Engineer: The target is the L-rhamnose-binding lectin SML-like from Syngnathidae: MDSYCFRLSVALVLAATSLLQTSAFTVNHGEQMTTCDLYPMNIHHLQCDHGVITVRQALYGRASSHICAEGKSPRELANVKCSRPGTTEQLKKSCDGKSMCEVAIDDFRTPDPCVDTFKYLQTNFSCLPAVTCVVCEESEAHLYCEHGQVIFVFGADFGRRDQTTCARQKPRSEIQNAQCLHPTDIVAMRCNGKKSCRIMASRDVFGEPCEGTYKYLEVSYTCHYPGQDF

The starting nanobody, numbered sequentially, is: QVQLQESGGGLVQAGGSLRLSCAASGSGFIILRMGWYRQAPGKEREFVAAIFWWGRIEYRDSVKGRFTISRDNAKNTVYLQMNSLKPEDTAVYYCAAQLQVDGTQDLYWGQGTQVTVSS

The two are predicted to dock like this:
Amino acid sequence: MDSYCFRLSVALVLAATSLLQTSAFTVNHGEQMTTCDLYPMNIHHLQCDHGVITVRQALYGRASSHICAEGKSPRELANVKCSRPGTTEQLKKSCDGKSMCEVAIDDFRTPDPCVDTFKYLQTNFSCLPAVTCVVCEESEAHLYCEHGQVIFVFGADFGRRDQTTCARQKPRSEIQNAQCLHPTDIVAMRCNGKKSCRIMASRDVFGEPCEGTYKYLEVSYTCHYPGQDF
Amino acid sequence: QVQLQESGGGLVQAGGSLRLSCAASGSGFIILRMGWYRQAPGKEREFVAAIFWWGRIEYRDSVKGRFTISRDNAKNTVYLQMNSLKPEDTAVYYCAAQLQVDGTQDLYWGQGTQVTVSS
Repeated sequence: MDSYCFRLSVALVLAATSLLQTSAFTVNHGEQMTTCDLYPMNIHHLQCDHGVITVRQALYGRASSHICAEGKSPRELANVKCSRPGTTEQLKKSCDGKSMCEVAIDDFRTPDPCVDTFKYLQTNFSCLPAVTCVVCEESEAHLYCEHGQVIFVFGADFGRRDQTTCARQKPRSEIQNAQCLHPTDIVAMRCNGKKSCRIMASRDVFGEPCEGTYKYLEVSYTCHYPGQDF
Repeated sequence: QVQLQESGGGLVQAGGSLRLSCAASGSGFIILRMGWYRQAPGKEREFVAAIFWWGRIEYRDSVKGRFTISRDNAKNTVYLQMNSLKPEDTAVYYCAAQLQVDGTQDLYWGQGTQVTVSS
């Protein structure tokens, strides 16, 4: 089995029970995660138990004197108008379409938006249903939508994040690197707005992020009617 | 309340081995990663090794091949096996854990354990 797709769906309860906005995946329900920027060991971890991450807003800085405040002086907490430009876009690029995402806070510290202020990274996000496809290297991905719908890709990665996916009869040396992360916009650029799309999961298409590692393409997408906002 | 408890430090001859352990105790947290930092007298604290709870492992280049980090998920414990120890490895070794509590991810430190490598 060189590829497979599975549906990460919102429970039928949302489809059956909500008569307000619950069938809309954009109901104001969302998740918030805050990571206090304590040097040096800081990752920002986002996770969906169901569906994939869709970043709504992210802040690196300080917008409250009460968040990540323990042990800090009033001077370190006083500037609540501290915000790094481009944080939301950077989080979206790293995390959209994934069921789990880890980013290093180091990547947000420069340029420093406000010297002498103790900062945090806070992300508001939603977990939305998606079709997720895993396609082993040198196999073809096939994304498709039915009923007049078109593809919208949340995200894709051509790499390796564990030792069990696409590992059948592979030497250990080719699967042991589970830190081969290669997010890509190529699937979205080629497939968004189409009813059907085929892409080879190859180095010729996605590049070689990890020499010697047997890779796979992981794609998360949804099907929607043309003209529906995301 | 979360506590980190280190053990396993001591005095050892160059070329010898030590195994450090660090247990996270308490309730109401999710472990994101755990690892080890070290600080020699007069120097800044430096990264040694870390393990992400999802399996990713990172090492400082100077310890690769000599140190091995591992975990026991049932005990919320991380271990650092230190082989082929050198006098340069002499330092206080600190356990560090990044934990999630009530939607906030924060860094917690142990009290440190001394490792001394004699030549």

All structures and binding outcomes here are computed predictions, not measurements.

Is the T104F/D106F variant predicted to be the better binder?

Analyst: No, predicted worse. In the binder's CDR3, T104 grazes target M33, T34, C36 and C68, while D106 rests against target C36. The variant has no reliable pose. Two aromatic rings may crowd this stretch, though neither can be blamed alone. The parent sequence stays.

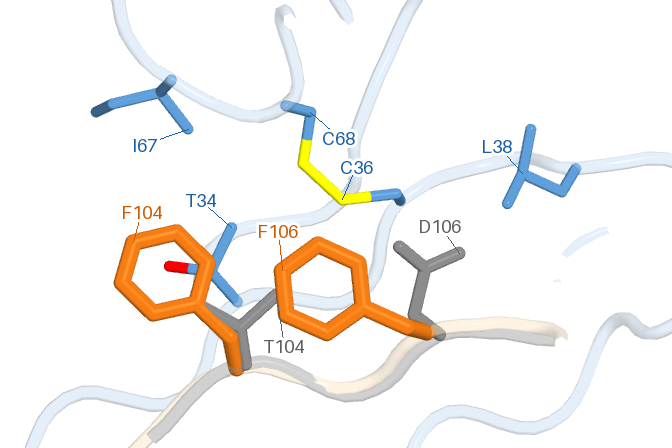
T104F/D106F near target T34, C36 and C68, with old side chains gray, new ones orange and target residues blue. The close-ups each come from a single predicted structure, whose polar contacts are dashed; the text goes by what most predictions agree on, which may be fewer bonds.

Engineer: Is L32V/E58S a favourable change?

Analyst: No, it is predicted to be strongly unfavourable and is dropped. Binder L32 in CDR1 lies against target H45, whereas E58 in CDR2 has no steady partner. The variant cannot be placed confidently. The shorter valine may fail to reach H45, but an indirect effect of E58S remains possible.

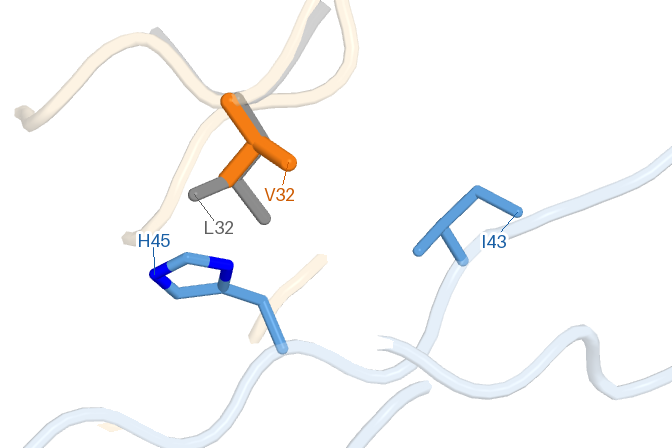
L32V beside target I43 and H45.

Engineer: How does W54N/T104L affect recognition of the target?

Analyst: Predicted recognition improves. In CDR2, W54 contacts target H45 and E102, hydrogen-bonding to the latter. The smaller N54 instead bonds to the backbone of target R161 and touches D162, while binder W53 picks up target M100 and a hydrogen bond to E102. In CDR3, L104 turns threonine's glancing contacts with target T34 and C36 into packing. Either the rearranged CDR2 or the larger hydrophobic side chain could account for the gain, and both substitutions enter the parent sequence.

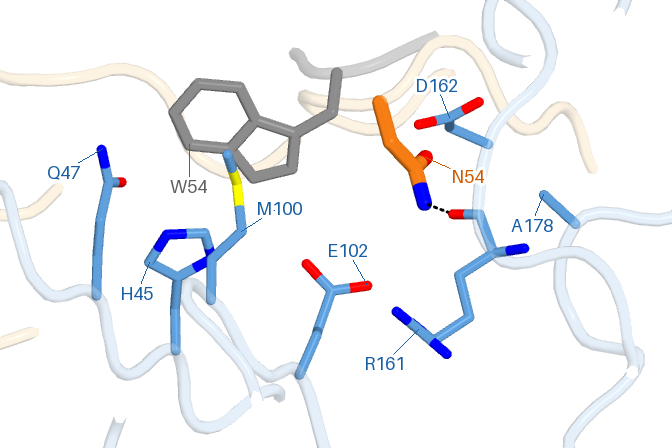
W54N among target H45, E102, R161 and D162.

Engineer: Does G35A/G103A damage the interface?

Analyst: No, binding is expected to hold. Binder G35 in CDR1 brushes target M41, and A35 has no steady contact. In CDR3, A103 keeps glycine's hydrogen bond to target T34. That bond joins two backbones, which may explain why an added methyl group is tolerated. Neither substitution is kept.

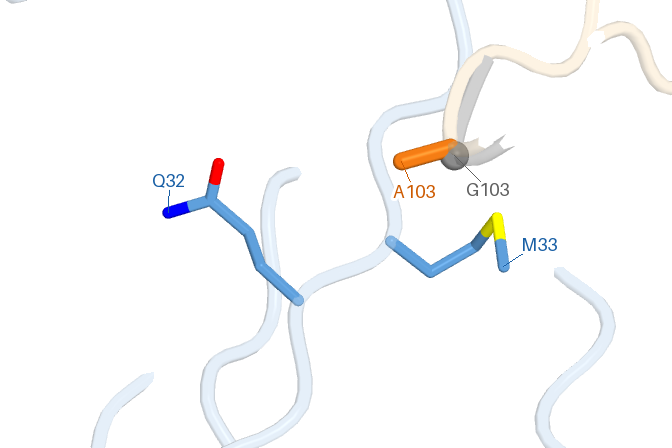
G103A beside target Q32 and M33.

Engineer: If G55E/G103Y were built, would it beat the parent sequence?

Analyst: Probably not; they are predicted to be even. Binder position 55 in CDR2 only skims target Q163, as glycine or glutamate. Y103 retains the backbone bond to target T34 and lays its ring against Q32, but the extra contact brings no evident net gain. The parent sequence stands.

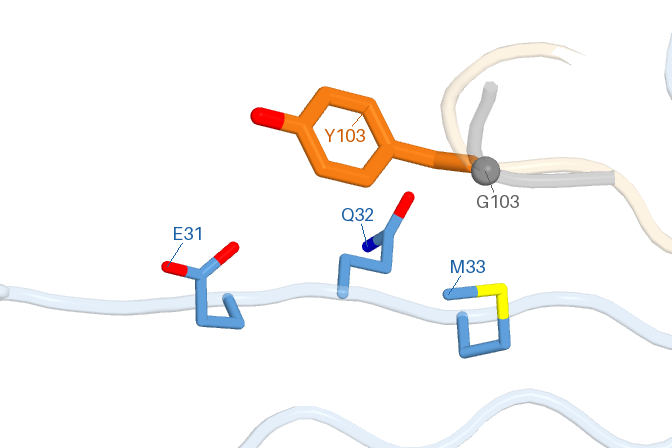
G103Y beside target E31, Q32 and M33.

Engineer: What is your verdict on R56L/D106V: a help, a hindrance or neither?

Analyst: Neither, by prediction. Binder R56 in CDR2 forms a salt bridge with target E102 and leans on Q179; leucine keeps only the Q179 contact. V106 meets target C36 just as aspartate does. Neither charge appears essential, although opposing effects could cancel. The pair is not carried forward.

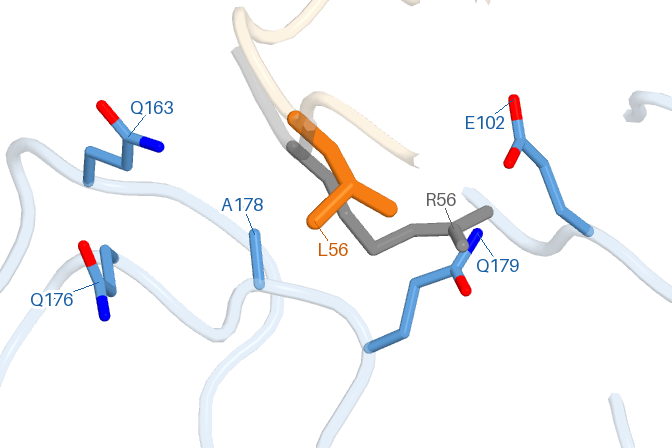
R56L near target E102 and Q179.

Engineer: Is R56L/G103Y predicted to bind better?

Analyst: No, predicted far worse, so it is discarded. With no dependable pose, nothing can be said of what replaces the contacts of binder R56 with target E102 and Q179, or of G103 with target T34. Each substitution is tolerated with a different partner, and the contacts do not explain this result. Tolerance in one pairing need not transfer to another.

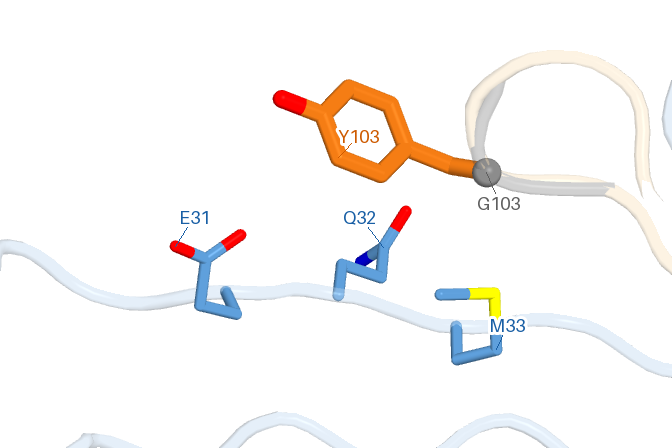
G103Y with target E31, Q32 and M33.

Engineer: Could you say whether G55A/L104I is favourable?

Analyst: It is predicted to be neutral. A55, like glycine, hardly reaches target Q163. I104 still sits against target T34 but gives up leucine's contact with C36, suggesting some latitude in the shape of this aliphatic side chain. The parent sequence is unchanged.

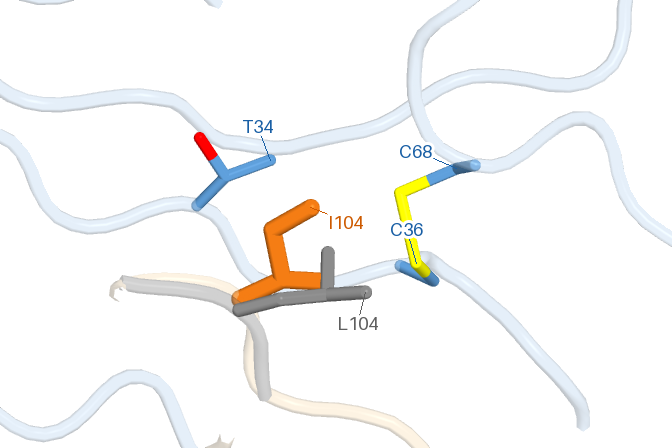
L104I near target T34, C36 and C68.

Engineer: What does F52Y/Q105R do to recognition?

Analyst: Predicted recognition suffers badly. Binder F52 in CDR2 rests on target I43. Q105 in CDR3 fits against target M33, T35 and H45, pairs its backbone with those of T34 and C36, and hydrogen-bonds to T35 and the H45 backbone. The variant lacks a credible pose. Arginine is longer and charged, and its side chain cannot accept hydrogen bonds as an amide does, so it plausibly disrupts this network. Tyrosine's hydroxyl may also be unwelcome beside nonpolar I43. Both are rejected.

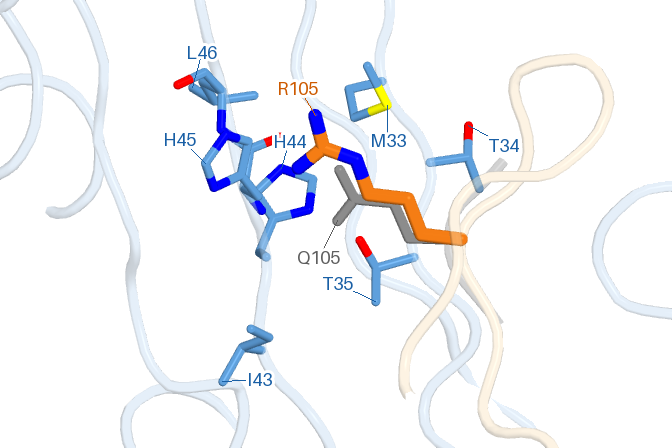
Q105R near target M33, T35 and H45, with the variant laid onto the earlier design's pose.

Engineer: Would L32S/Q100F damage the interface?

Analyst: Yes, modelled binding suffers greatly, and the parent sequence stays. Binder L32 covers target H45, and Q100 in CDR3 lies along target M33. The variant's placement is uncertain. Serine offers less nonpolar surface, and a rigid phenyl ring may not fit where flexible glutamine does; either could be responsible.

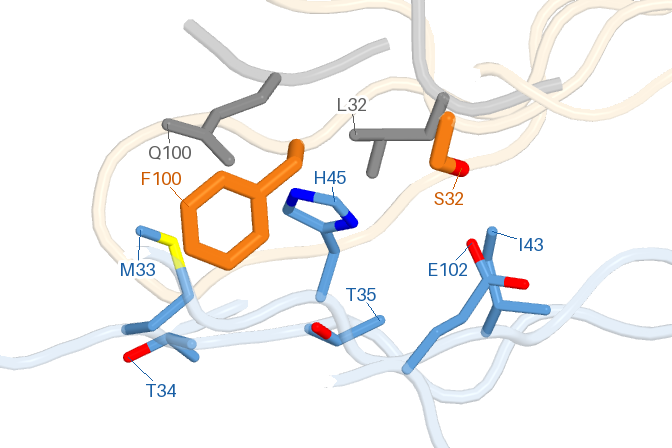
L32S/Q100F near target M33 and H45, with the variant laid onto the earlier design's pose.

Engineer: Would R33K/D102G outperform the parent sequence?

Analyst: Most likely yes, according to the prediction. In CDR1, R33 presses against target M41, whereas K33 hydrogen-bonds to target N42 and the P40 backbone. Lysine's compact amine may suit that loop better than arginine's broad tip. Binder position 102 only grazes target M33 either way, though glycine could help by relaxing CDR3. Both substitutions are carried forward.

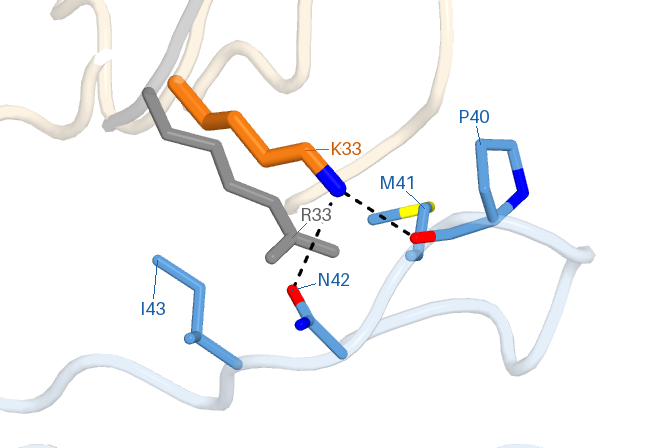
R33K beside target P40, M41 and N42.

Engineer: Is L32Y/L107V a help, a hindrance or neither?

Analyst: A large predicted hindrance, so neither is kept. Binder L32 contacts target H45, and L107 in CDR3 spans target L38, P40 and M41. No trustworthy pose emerges for the variant. Tyrosine may be too bulky, or valine too short for that hydrophobic loop. Variants with valine, serine or tyrosine at 32 all fare poorly, suggesting that leucine's shape matters, though each carries a second substitution.

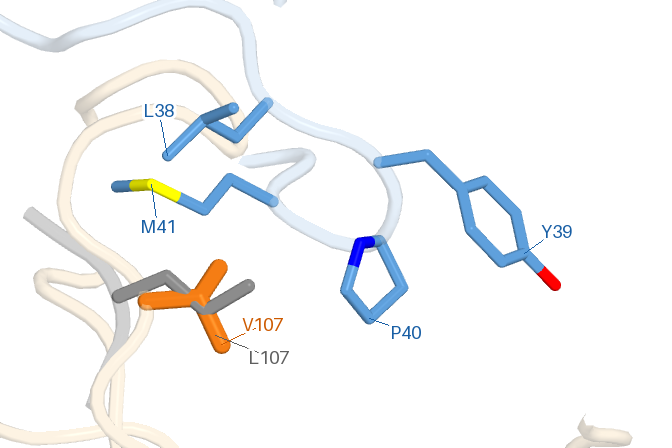
L107V near target L38, P40 and M41, with the variant laid onto the earlier design's pose.

Engineer: How does recognition respond to K33G/D106N?

Analyst: It is predicted to improve. G33 loses lysine's hydrogen bonds to target P40 and N42 and only brushes M41. However, binder Y37 gains a hydrogen bond to the target Y39 backbone, F47 meets target P40, and A50 meets target M41. Meanwhile, binder W53 lets go of target H45, M100 and E102.

Removing the long side chain may let the target loop settle against the nanobody's framework. N106 keeps the contact with target C36 while shedding a charge, which could also contribute. Both join the parent sequence.

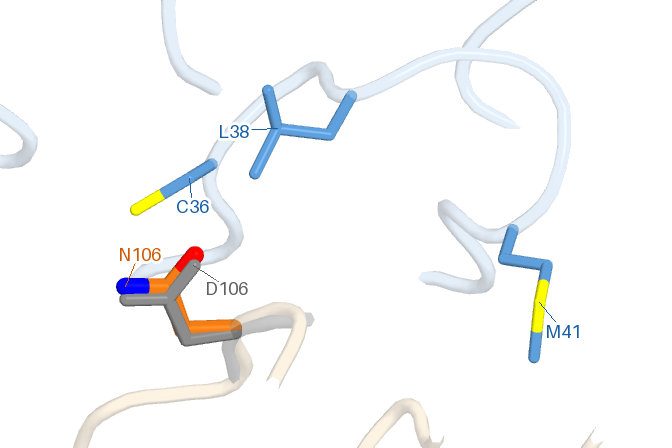
D106N near target C36, L38 and M41.

Engineer: Does Q105Y/N106W harm the interface?

Analyst: Yes, predicted binding suffers severely, and the pose shifts. Y105 still touches target M33, but its backbone pairs with Q32 and T34 instead of T34 and C36, and the bonds to T35 and H45 disappear. W106 leaves target C36 for T34 and I67. Binder N54 and G103 lose their hydrogen bonds, and A50 loses target M41. Binder Y37 and F47 find target L38 and Y39, but binder E44 approaches the like-charged target E76. The two large rings seem to push CDR3 out of register. Neither is retained.

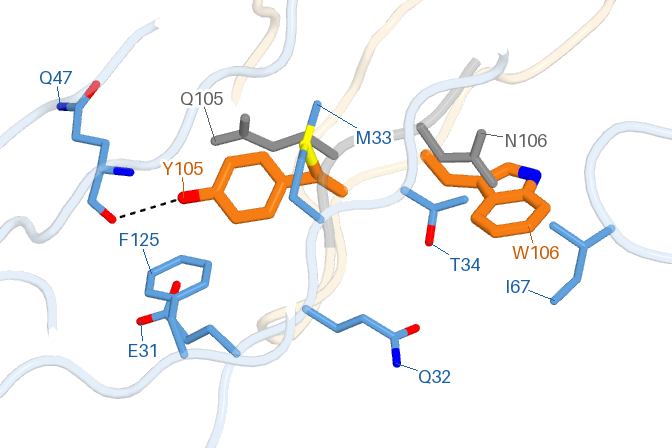
Q105Y/N106W near target Q32, M33, T34 and I67, with the old binder laid onto the new pose.

Engineer: Which design is best overall?

Analyst: The one carrying R33G/W54N/D102G/T104L/D106N, predicted to bind far better than the start, with a confidently modelled interface: QVQLQESGGGLVQAGGSLRLSCAASGSGFIILGMGWYRQAPGKEREFVAAIFWNGRIEYRDSVKGRFTISRDNAKNTVYLQMNSLKPEDTAVYYCAAQLQVGGLQNLYWGQGTQVTVSS

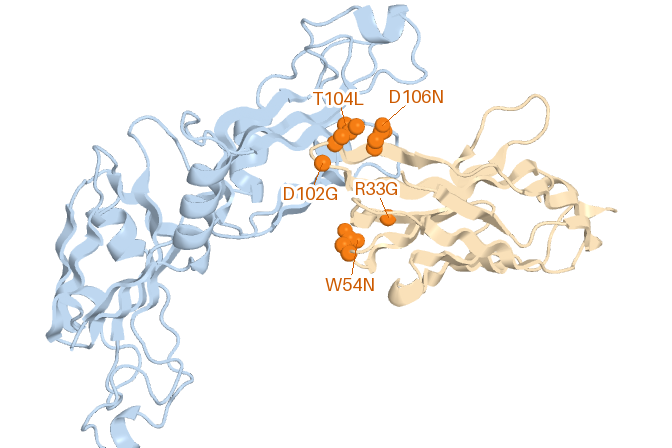
The final complex, with the target pale blue, the binder pale orange and side chains differing from the start as orange spheres.

Engineer: What does this target want from a binder?

Analyst: The predictions favour a CDR3 whose backbone pairs with the target strand at T34 and C36, with glutamine at 105 supplying further hydrogen bonds. Alongside it, they favour leucine or isoleucine at 104 and a modest side chain such as asparagine at 106. Binder Q98 bonds to the target I43 backbone, Q100 rests on target M33, and N54 ends up bonded to target E102.

The target's L38, P40, M41 and I43 are best met by nonpolar partners, here binder L107, F47, A50 and F52, with glycine at 33 apparently leaving room and Y37 bonding to the loop's backbone. Leucine at 32 is preferred against target H45.

The predictions disfavour paired aromatics within binder positions 104 to 106, the R56L/G103Y combination, and variants replacing L32 or Q105. Because every substitution comes with a partner, each single-position preference remains an inference.